# Reshaping an antibody Fv against an SCP2 domain

The binder covered a surface where a basic loop ran into a helix, flanked by a second helix and by charged strand residues. That surface belonged to an SCP2 domain-containing protein from a Candidatus Lokiarchaeota archaeon. Every structure and effect described here was computed, not measured.

Target: MASKEELKEKGLRGFAKVVYTQLAPLNDNELFKEQYKETSLKVLLNPNDQLKAALIIFENGTVDVTEYKKSEPTMNLVKRKNLIGYDAMLQVSTQLLFDIVSGKASVVKLMKDDVKDRNIKVKGKLKLLKLLKAFTLLEKTDESSK

Starting Fv: VH: QVQLQQSGPGLVKPSGTLSLTCAVSGASITSGVFLSWVRQSPGRGLEWIGGIFGDGDPYYSPSLKSRVTMSVDQPKNQFSLHLTSVTAADTAVYYCARDDLLEDYWGQGTLVTVSS VL: DIQLTQSPSSLSVSVGDRVTITCRASQAIGRILAWYQQKPGKAPKLLLYAADKLQSGVPSRFSGSGSGTDFTLTISSLQPEDFATYYCQHDDDGIFFGGGTKVEIK

Computed backbone of the complex, before any changes:
């Protein structure tokens, strides 16, 4: 029987489930496995309008997602770094998160404009770029042919 | 292959308790599986009643929360719905469902009639 | 609470028609939207998740689009087995379904 901690960590709903289902195909992507084989990185995506945050875990050429359930949608997780164990964090609206991931919005540009949107929190800027690179591999079928 | 088999009485008296069980075959109920009950009144749309993770962590629809209880029996590979203080408005086809993150499985449905 | 408003409530269409069904969320939900198909007397069946991703085994004539508040399910060329009721769904604190769109033979 799996441990209680292992069993609880596999449950996902809503935002975290959507993030997982988008990233899970990378685990069968040979280019991702090669490029991320030495990556150990935890990135928290915290939508400020959903009850769930998603912790994305890169380890040994794999990607996984665990869920952090908030007490309310607007809960700020900047001060919860040690409890959650993230190395990098992006806290914005759900819509803006998906715009950033899809390339319709730039996280670099948003960091320059964060004074204008008080709901934007960014931690670990270079580590976030590693996450965004992983999403670009979902759009490509074979980078090794180049 | 994963199958969900529903059981429970199809007729419940007003003010009584609606009780249904969903037995899962072809896969174990692990803690990360999300298990739901969804109902549909005759000729109407789908209504989520609640769900429960395989470790027993429940989530109930706000409109039904005061009357609903769900449970998981991992050794028997089953999960259950209890809805108290039923009225004619609770007459519906009840479905159980299982979410394995990438796959979606449903029971065949049980018509439960609340007869005044 | 999130409300999902589907339109139209019903359609009369012919085999081969292009079918478009819309779902509007009462507030922005990103891409956290699924589509279900239900035939009479049968359990619902997941068609699309994350707004535009096809579930395993779903024919490519089904497609989804949208992000934010406005979402569309499209059937490019309706087949006889596609006459059914279609529901959009969102999941956050609770799970919410749209009111449904019944696709009927003309």
């Amino acid at each position: 029987m799996a441990s209680k901690e292992e069993l609880k960590e596999k449950g996902l709903r809503g935002f975290a489930k959507v993030v997982y289902t988008q990233l899970a195909p990378l685990n069968d992507n040979e280019l991702f496995k090669e490029q991320y084989k030495e990556t150990s990185l935890k990135v928290l995506l915290n939508p400020n309008d959903q009850l769930k945050a998603a912790l994305i875990i890169f380890e040994n050429g794999t990607v996984d997602v665990t869920e952090y359930k908030k007490s309310e949608p607007t809960m700020n997780l900047v001060k919860r770094k040690n409890l959650i164990g993230y190395d990098a964090m992006l806290q914005v609206s759900t819509q803006l998160l998906f715009d950033i991931v899809s390339g319709k919005a730039s996280v670099v540009k948003l960091m320059k404009d964060d004074v204008k949107d008080r709901n934007i929190k960014v931690k670990g800027k270079l580590k976030l770029l590693k996450l965004l690179k992983a999403f670009t591999l979902l759009e490509k079928t074979d980078e090794s042919s180049k | 292959q994963v199958q969900l088999q529903q059981s429970g009485p199809g007729l419940v008296k007003p003010s009584g308790t609606l009780s249904l069980t969903c037995a899962v075959s072809g896969a174990s109920i692990t803690s990360g599986v999300f298990l739901s009950w969804v109902r549909q009144s005759p000729g109407r749309g789908l209504e989520w009643i609640g769900g429960i993770f395989g470790d027993g962590d429940p989530y109930y629809s706000p409109s039904l929360k005061s009357r609903v209880t769900m449970s998981v029996d991992q050794p028997k590979n089953q999960f259950s719905l209890h809805l108290t203080s039923v009225t004619a408005a609770d007459t519906a086809v009840y479905y159980c469902a299982r979410d394995d993150l990438l796959e979606d499985y449903w029971g065949q449905g049980t018509l439960v009639t609340v007869s005044s | 609470d999130i409300q999902l408003t589907q339109s139209p409530s019903s359609l009369s269409v012919s085999v081969g028609d292009r079918v478009t069904i819309t779902c509007r969320a009462s507030q922005a939900i990103g891409r956290i939207l699924a589509w279900y198909q239900q035939k009479p007397g049968k359990a619902p069946k997941l068609l699309l998740y994350a707004a535009d991703k096809l579930q395993s085994g779903v024919p490519s004539r089904f497609s989804g689009s949208g992000s934010g508040t406005d979402f569309t399910l499209t059937i490019s060329s309706l087949q006889p087995e596609d006459f059914a009721t279609y529901y959009c769904q969102h999941d956050d604190d609770g799970i919410f379904f749209g009111g449904g769109t019944k696709v009927e033979i003309k």

Numbering runs sequentially along each chain, not by an antibody scheme. Binder residues are marked VH or VL; unmarked residues are the target's.

## Trial 1

The swaps were F to W at VH position 34, G to R at VL 30 and I to F at VL 32. VH F34 had rested against R13, VL G30 had grazed T94, Q95 and F98, and VL I32 had met G14, F15, V18 and F98.

Predicted binding fell sharply, and the model could not place the variant reliably. Three larger side chains may have crowded the interface.

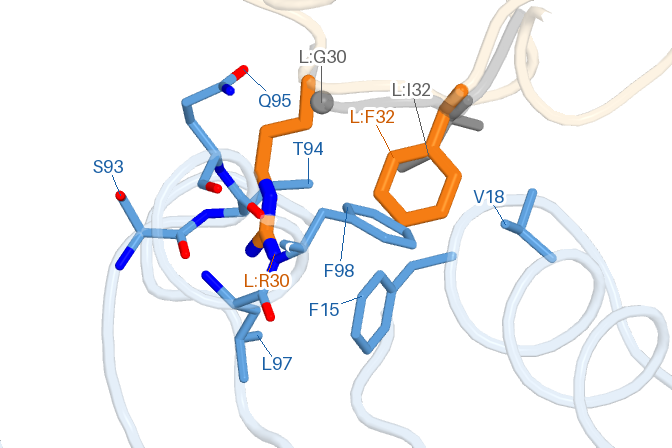
VL I32F and G30R laid onto the earlier pose near F15, V18, T94 and F98, with old side chains gray, new ones orange and target residues blue. Only one of the repeated predictions is pictured each time, with dashes for its possible hydrogen bonds; the text goes by what most predictions agree on, which may be fewer bonds.

## Trial 2

This trial changed G to L at VH position 32, F to T at VH 53 and D to S at VL 91. VH G32 had skimmed K10 through L12, VH F53 had covered G11 and R13, and VL D91 had salt-bridged R13 and hydrogen-bonded G14's backbone.

Modelled binding deteriorated severely, with no dependable pose. Removing both an aromatic contact and a countercharge from R13 was a plausible cause.

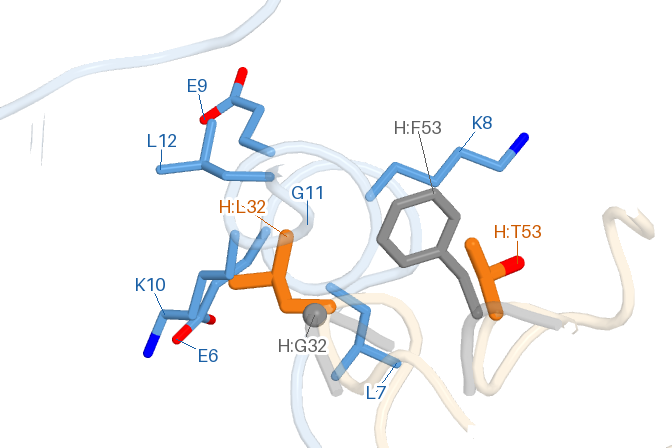
VH G32L and F53T laid onto the earlier pose beside K10, G11 and L12.

## Trial 3

L went to R at VH position 101, and G to L at VL 94. VH L101 had lain against L12 and Y20; VL G94 had brushed R13.

Per the model, the pair probably impaired recognition. VH R101 kept the leucine's contacts, salt-bridged D64 and hydrogen-bonded the backbones of K10 and V65, while VL L94 still only brushed R13. However, VL D91 lost G14 and VL G68 lost Q95, which may have outweighed those gains.

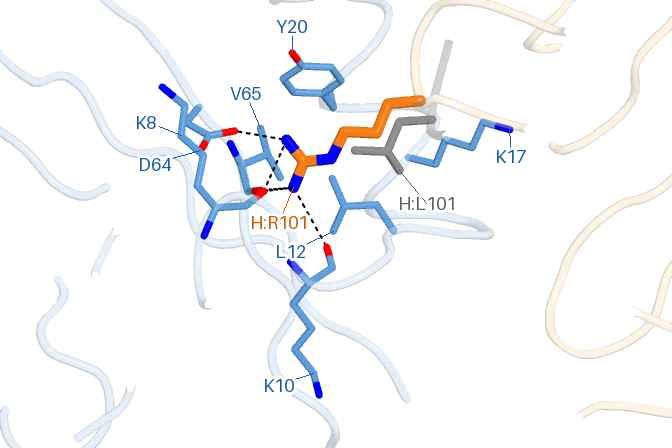
VH L101R among K10, L12, Y20, D64 and V65.

## Trial 4

Still on the starting design, D became Y at VH position 100, L became R at VH 101, and G became Y at VL 30. VH D100 had lacked a steady partner, VH L101 had met L12 and Y20, and VL G30 had grazed the helix carrying F98.

The predicted effect was favorable, and this variant became the current lead. VL Y30 lay against T94 and F98, VH Y100 just reached E9, and VH R101 bridged to D64 while retaining L12 and Y20. That bridge had also formed in trial 3, so the difference plausibly involved the new ring against F98 and a backbone hydrogen bond between VL D91 and G14.

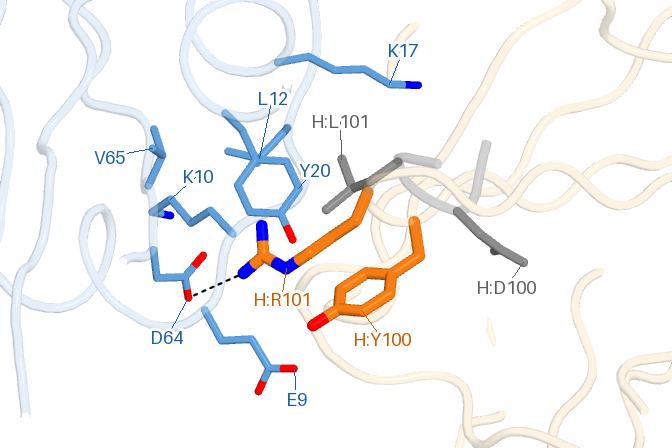
VH L101R and D100Y near E9, L12, K17, Y20 and D64.

## Trial 5

The swaps were Y to H at VH position 100, Y to N at VL 30 and D to E at VL 93. The tyrosines had touched E9 (lightly) and the T94/F98 patch, respectively; VL D93 had skimmed R13 and K52.

In silico, affinity declined relative to the current lead. VH H100 found no steady partner, VL E93 made a backbone hydrogen bond to R13, and VH R101 lost its own to K17. VL N30 still reached T94 and F98, but a small amide probably covered them less well.

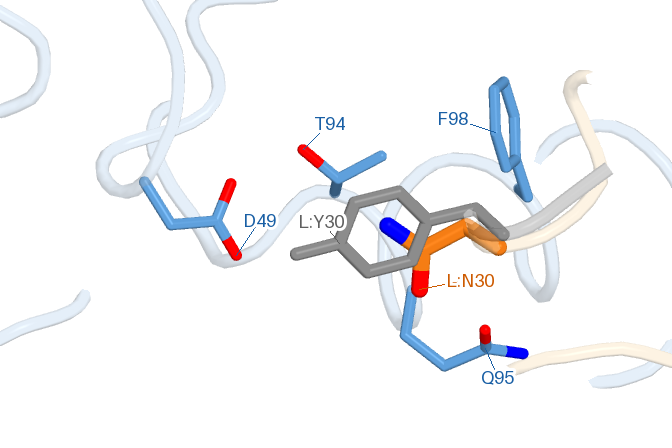
VL Y30N beside T94, Q95 and F98.

## Trial 6

Here Y went to N at VH position 100, R to M at VH 101 and D to W at VL 92. VH Y100 had grazed E9, VH R101 had engaged L12, K17, Y20 and D64, and VL D92 had contacted R13 and G14 and salt-bridged K52.

According to the model, binding decreased greatly, leaving no trustworthy complex. Neither methionine nor tryptophan can form a salt bridge, so losing the links to D64 and K52 was a likely contributor.

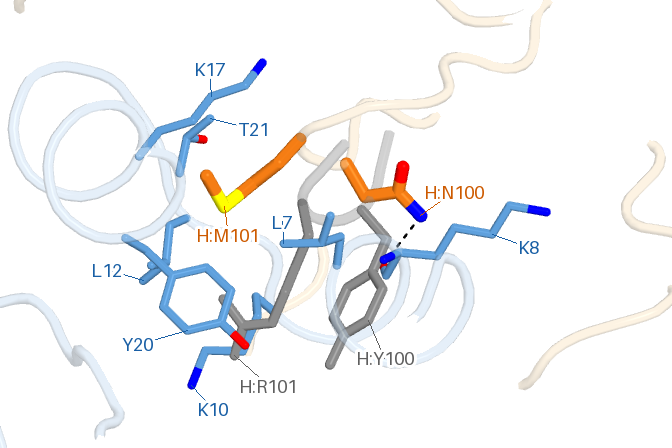
VH R101M and Y100N with L12, K17 and Y20.

## Trial 7

F became E at VH position 53, D became L at VH 57, and I became L at VL 32. VH F53 had covered G11 and R13, VH D57 had no steady contact, and VL I32 had sat against G14.

Predicted binding went steeply downward, and the pose was unresolved. As in trial 2, the VH 53 ring was gone, hinting that it mattered, though neither trial isolated it.

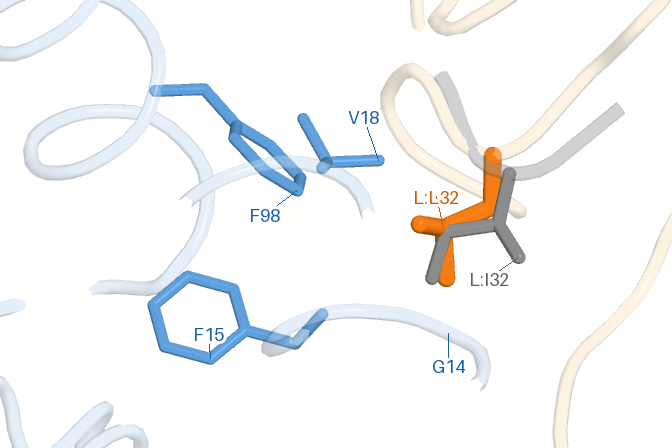
VL I32L near G14, F15, V18 and F98.

## Trial 8

This trial changed R to F at VH position 101, E to D at VH 103 and Y to G at VL 30. VH R101 had bridged to D64 beside L12 and Y20, VH E103 had no regular partner, and VL Y30 had covered T94 and F98.

Computed binding deteriorated badly, with no credible placement. The starting design had docked without that bridge or tyrosine, so their loss seemed an incomplete explanation; a rigid ring at VH 101 may also have fitted poorly.

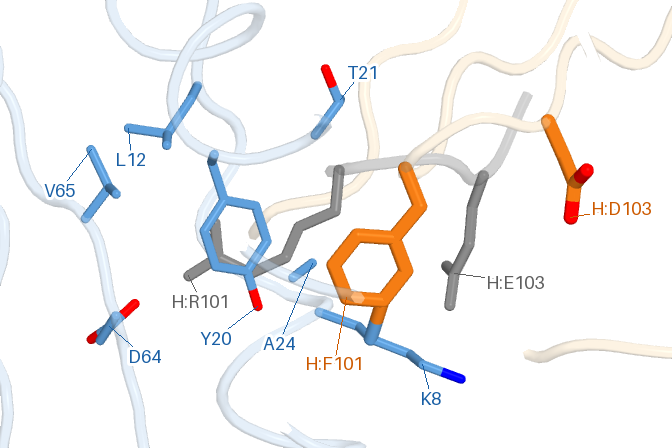
VH R101F and E103D near L12, Y20 and D64.

## Trial 9

Y went to W at VH position 100, where it had brushed E9, and Y to F at VL 30, where it had met T94 and F98.

The model indicated greatly impaired recognition. VH W100 reached G11, and VL F30 touched T94, Q95 and F98, but VL D91 lost its backbone bond to G14 and VL D92 lost G14 and K52. Either the bulkier indole or the missing hydroxyl may have unsettled CDR-L3.

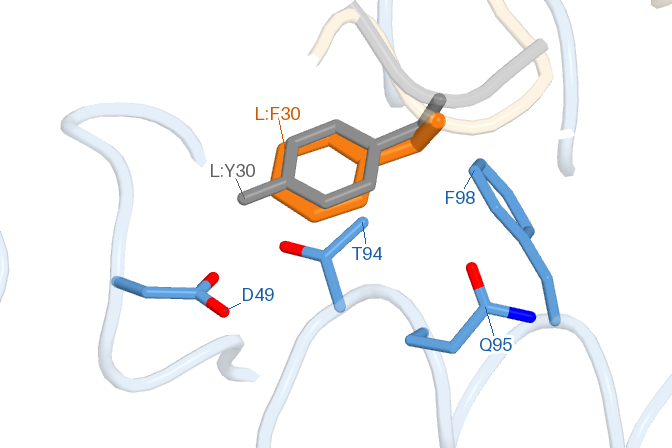
VL Y30F beside T94, Q95 and F98.

## Trial 10

The swaps were F to Y at VH position 34 and R to M at VL 31. VH F34 had leaned on R13, and VL R31 had sat near the like-charged K104.

The computed effect was favorable, making this the current lead. VH Y34 kept R13, VL M31 settled against V18, F98 and S102, and VH L102 gained Y20. Methionine probably relieved repulsion and suited the largely nonpolar patch, although the added hydroxyl at VH 34 could have contributed.

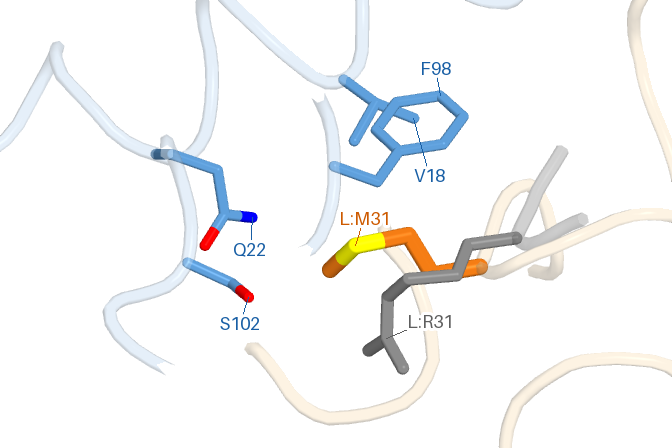
VL R31M among V18, Q22, F98 and S102.

## Trial 11

V became A at VH position 33, and D became E at VH 104. Neither old residue had touched the target consistently.

Predicted affinity fell below the current lead's. VH A33 stayed out of contact, VH E104 skimmed K17, and VH R101 lost its backbone bond there. With small gains elsewhere, the contacts gave no clear explanation.

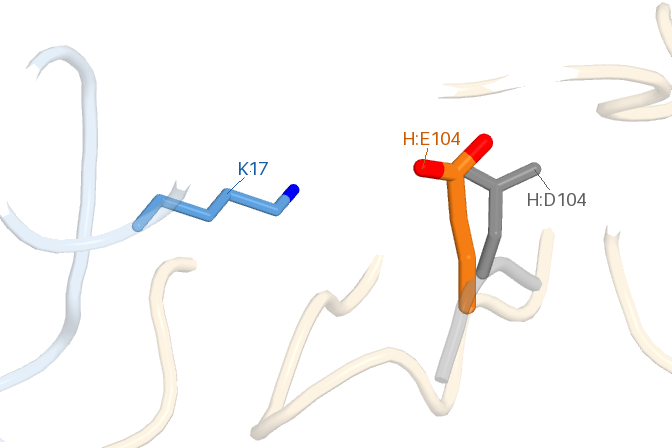
VH D104E beside K17.

## Trial 12

This trial changed I to F at VH position 29, T to K at VH 30 and G to L at VL 94. Only VL G94 had reached the target, brushing R13.

In the model, binding increased, and the variant became the current lead. No new side chain made steady contact, but VH F53 gained K10, VH Y59 hydrogen-bonded K69, and VH D99 salt-bridged R13. The benefit was probably indirect, through loop positioning. VH R101 again lost its bond to K17, which therefore appeared dispensable.

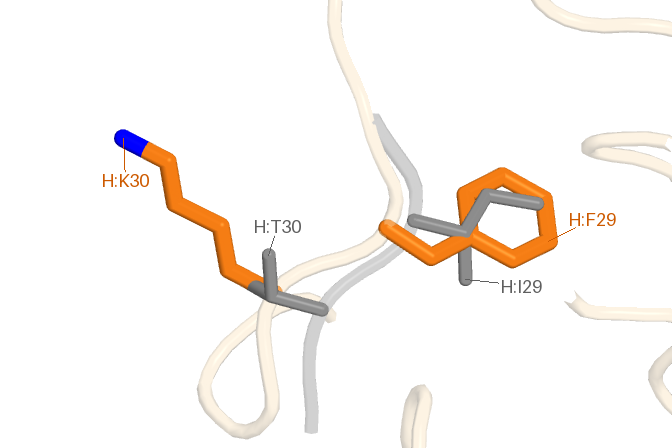
VH T30K and I29F, with no target residue close enough to draw.

## Trial 13

S went to R at VH position 31, L to P at VH 102 and D to E at VH 104. Of these, only VH L102 had made steady contacts, with Y20 and T21.

Predicted binding moved downward. VH R31 only grazed E6 and E9, VH E104 found no partner, and VH P102 hardly reached T21. VH F53 and VH D57 both lost K10. Proline probably gave up useful nonpolar contact and may have distorted CDR-H3.

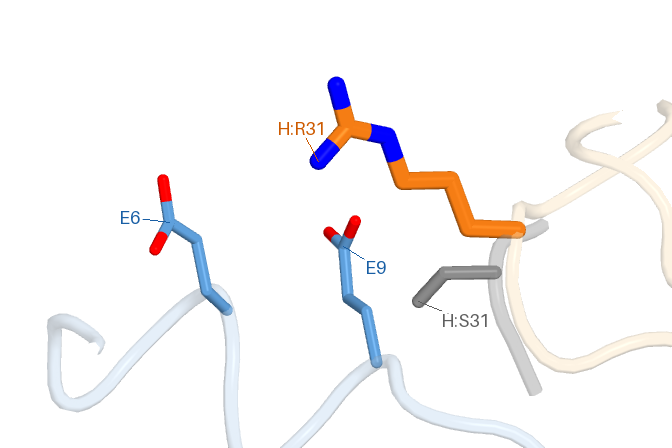
VH S31R near E6 and E9.

## Trial 14

The swaps, all in VL, were I to E at position 32, Y to L at 49 and I to V at 95. The old residues had, respectively, covered G14, V18 and F98, rested on T21, and brushed R13.

Modelled binding remained comparable, and the current lead stood. VL E32 gave up F98 but hydrogen-bonded F15's backbone, VL L49 met K17, and VL V95 still brushed R13. VL A50 and VL K53 took over T21, so gains and losses apparently balanced.

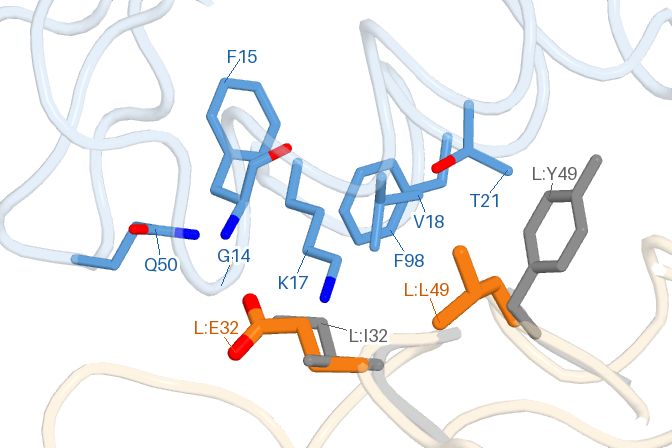
VL I32E and Y49L near F15, K17, V18 and T21.

## Trial 15

D became R at VH position 57, L became P at VH 102, and I became K at VL 95. VH D57 had salt-bridged K10, VH L102 had met Y20 and T21, and VL I95 had skimmed R13.

Per the model, recognition was severely impaired. The pose shifted, none of the new side chains made firm contact, and VH Y34 lost R13 while VH F53 lost K10 and G11. Added positive charge facing a basic loop was a likely cause, perhaps compounded by the proline.

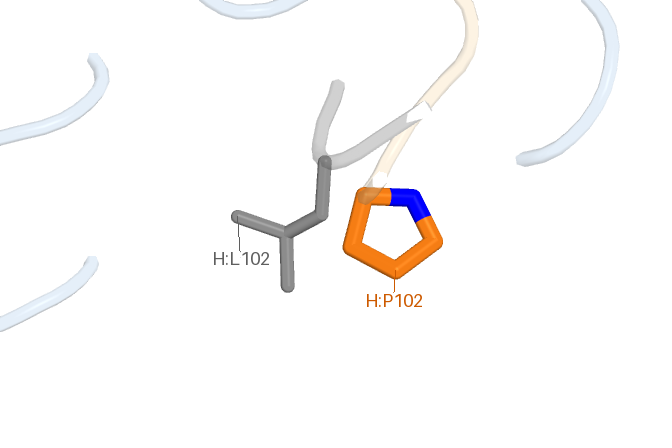
VH L102P, with the old binder laid onto the new pose and no target residue close enough to draw.

## What this target wants from a binder

The best design came from trial 12, carried forward the swaps of trials 4 and 10, and had a confidently modelled interface with far better predicted binding than the start.

Final Fv: VH: QVQLQQSGPGLVKPSGTLSLTCAVSGASFKSGVYLSWVRQSPGRGLEWIGGIFGDGDPYYSPSLKSRVTMSVDQPKNQFSLHLTSVTAADTAVYYCARDYRLEDYWGQGTLVTVSS VL: DIQLTQSPSSLSVSVGDRVTITCRASQAIYMILAWYQQKPGKAPKLLLYAADKLQSGVPSRFSGSGSGTDFTLTISSLQPEDFATYYCQHDDDLIFFGGGTKVEIK

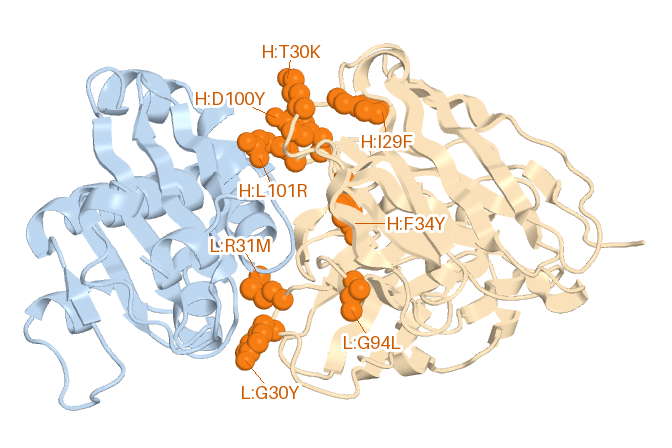
The final complex, with the target pale blue, the binder pale orange and side chains differing from the start as orange spheres.

The predictions favored acids facing the target's basic residues: VH D55 and VH D57 at K10, VH D99 and VL D91 at R13 and K17, and VL D92 and VL D93 at K52. R13 also took aromatic cover from VH Y34 and VH F53, and the better designs kept CDR-L3 against G14.

Around V18, T94 and F98, the model preferred uncharged bulk from VL Y30 and VL M31, with some latitude at VL 32. VH R101 suited the site where L12 and Y20 adjoined D64, and VH L102 covered Y20 and T21.

Predicted binding suffered in variants that removed interface acids, added positive charge opposite K10, dropped the VH 53 ring, replaced the tyrosines at VH 100 and VL 30, or put proline at VH 102. Because swaps always came in groups, these preferences remain inferences.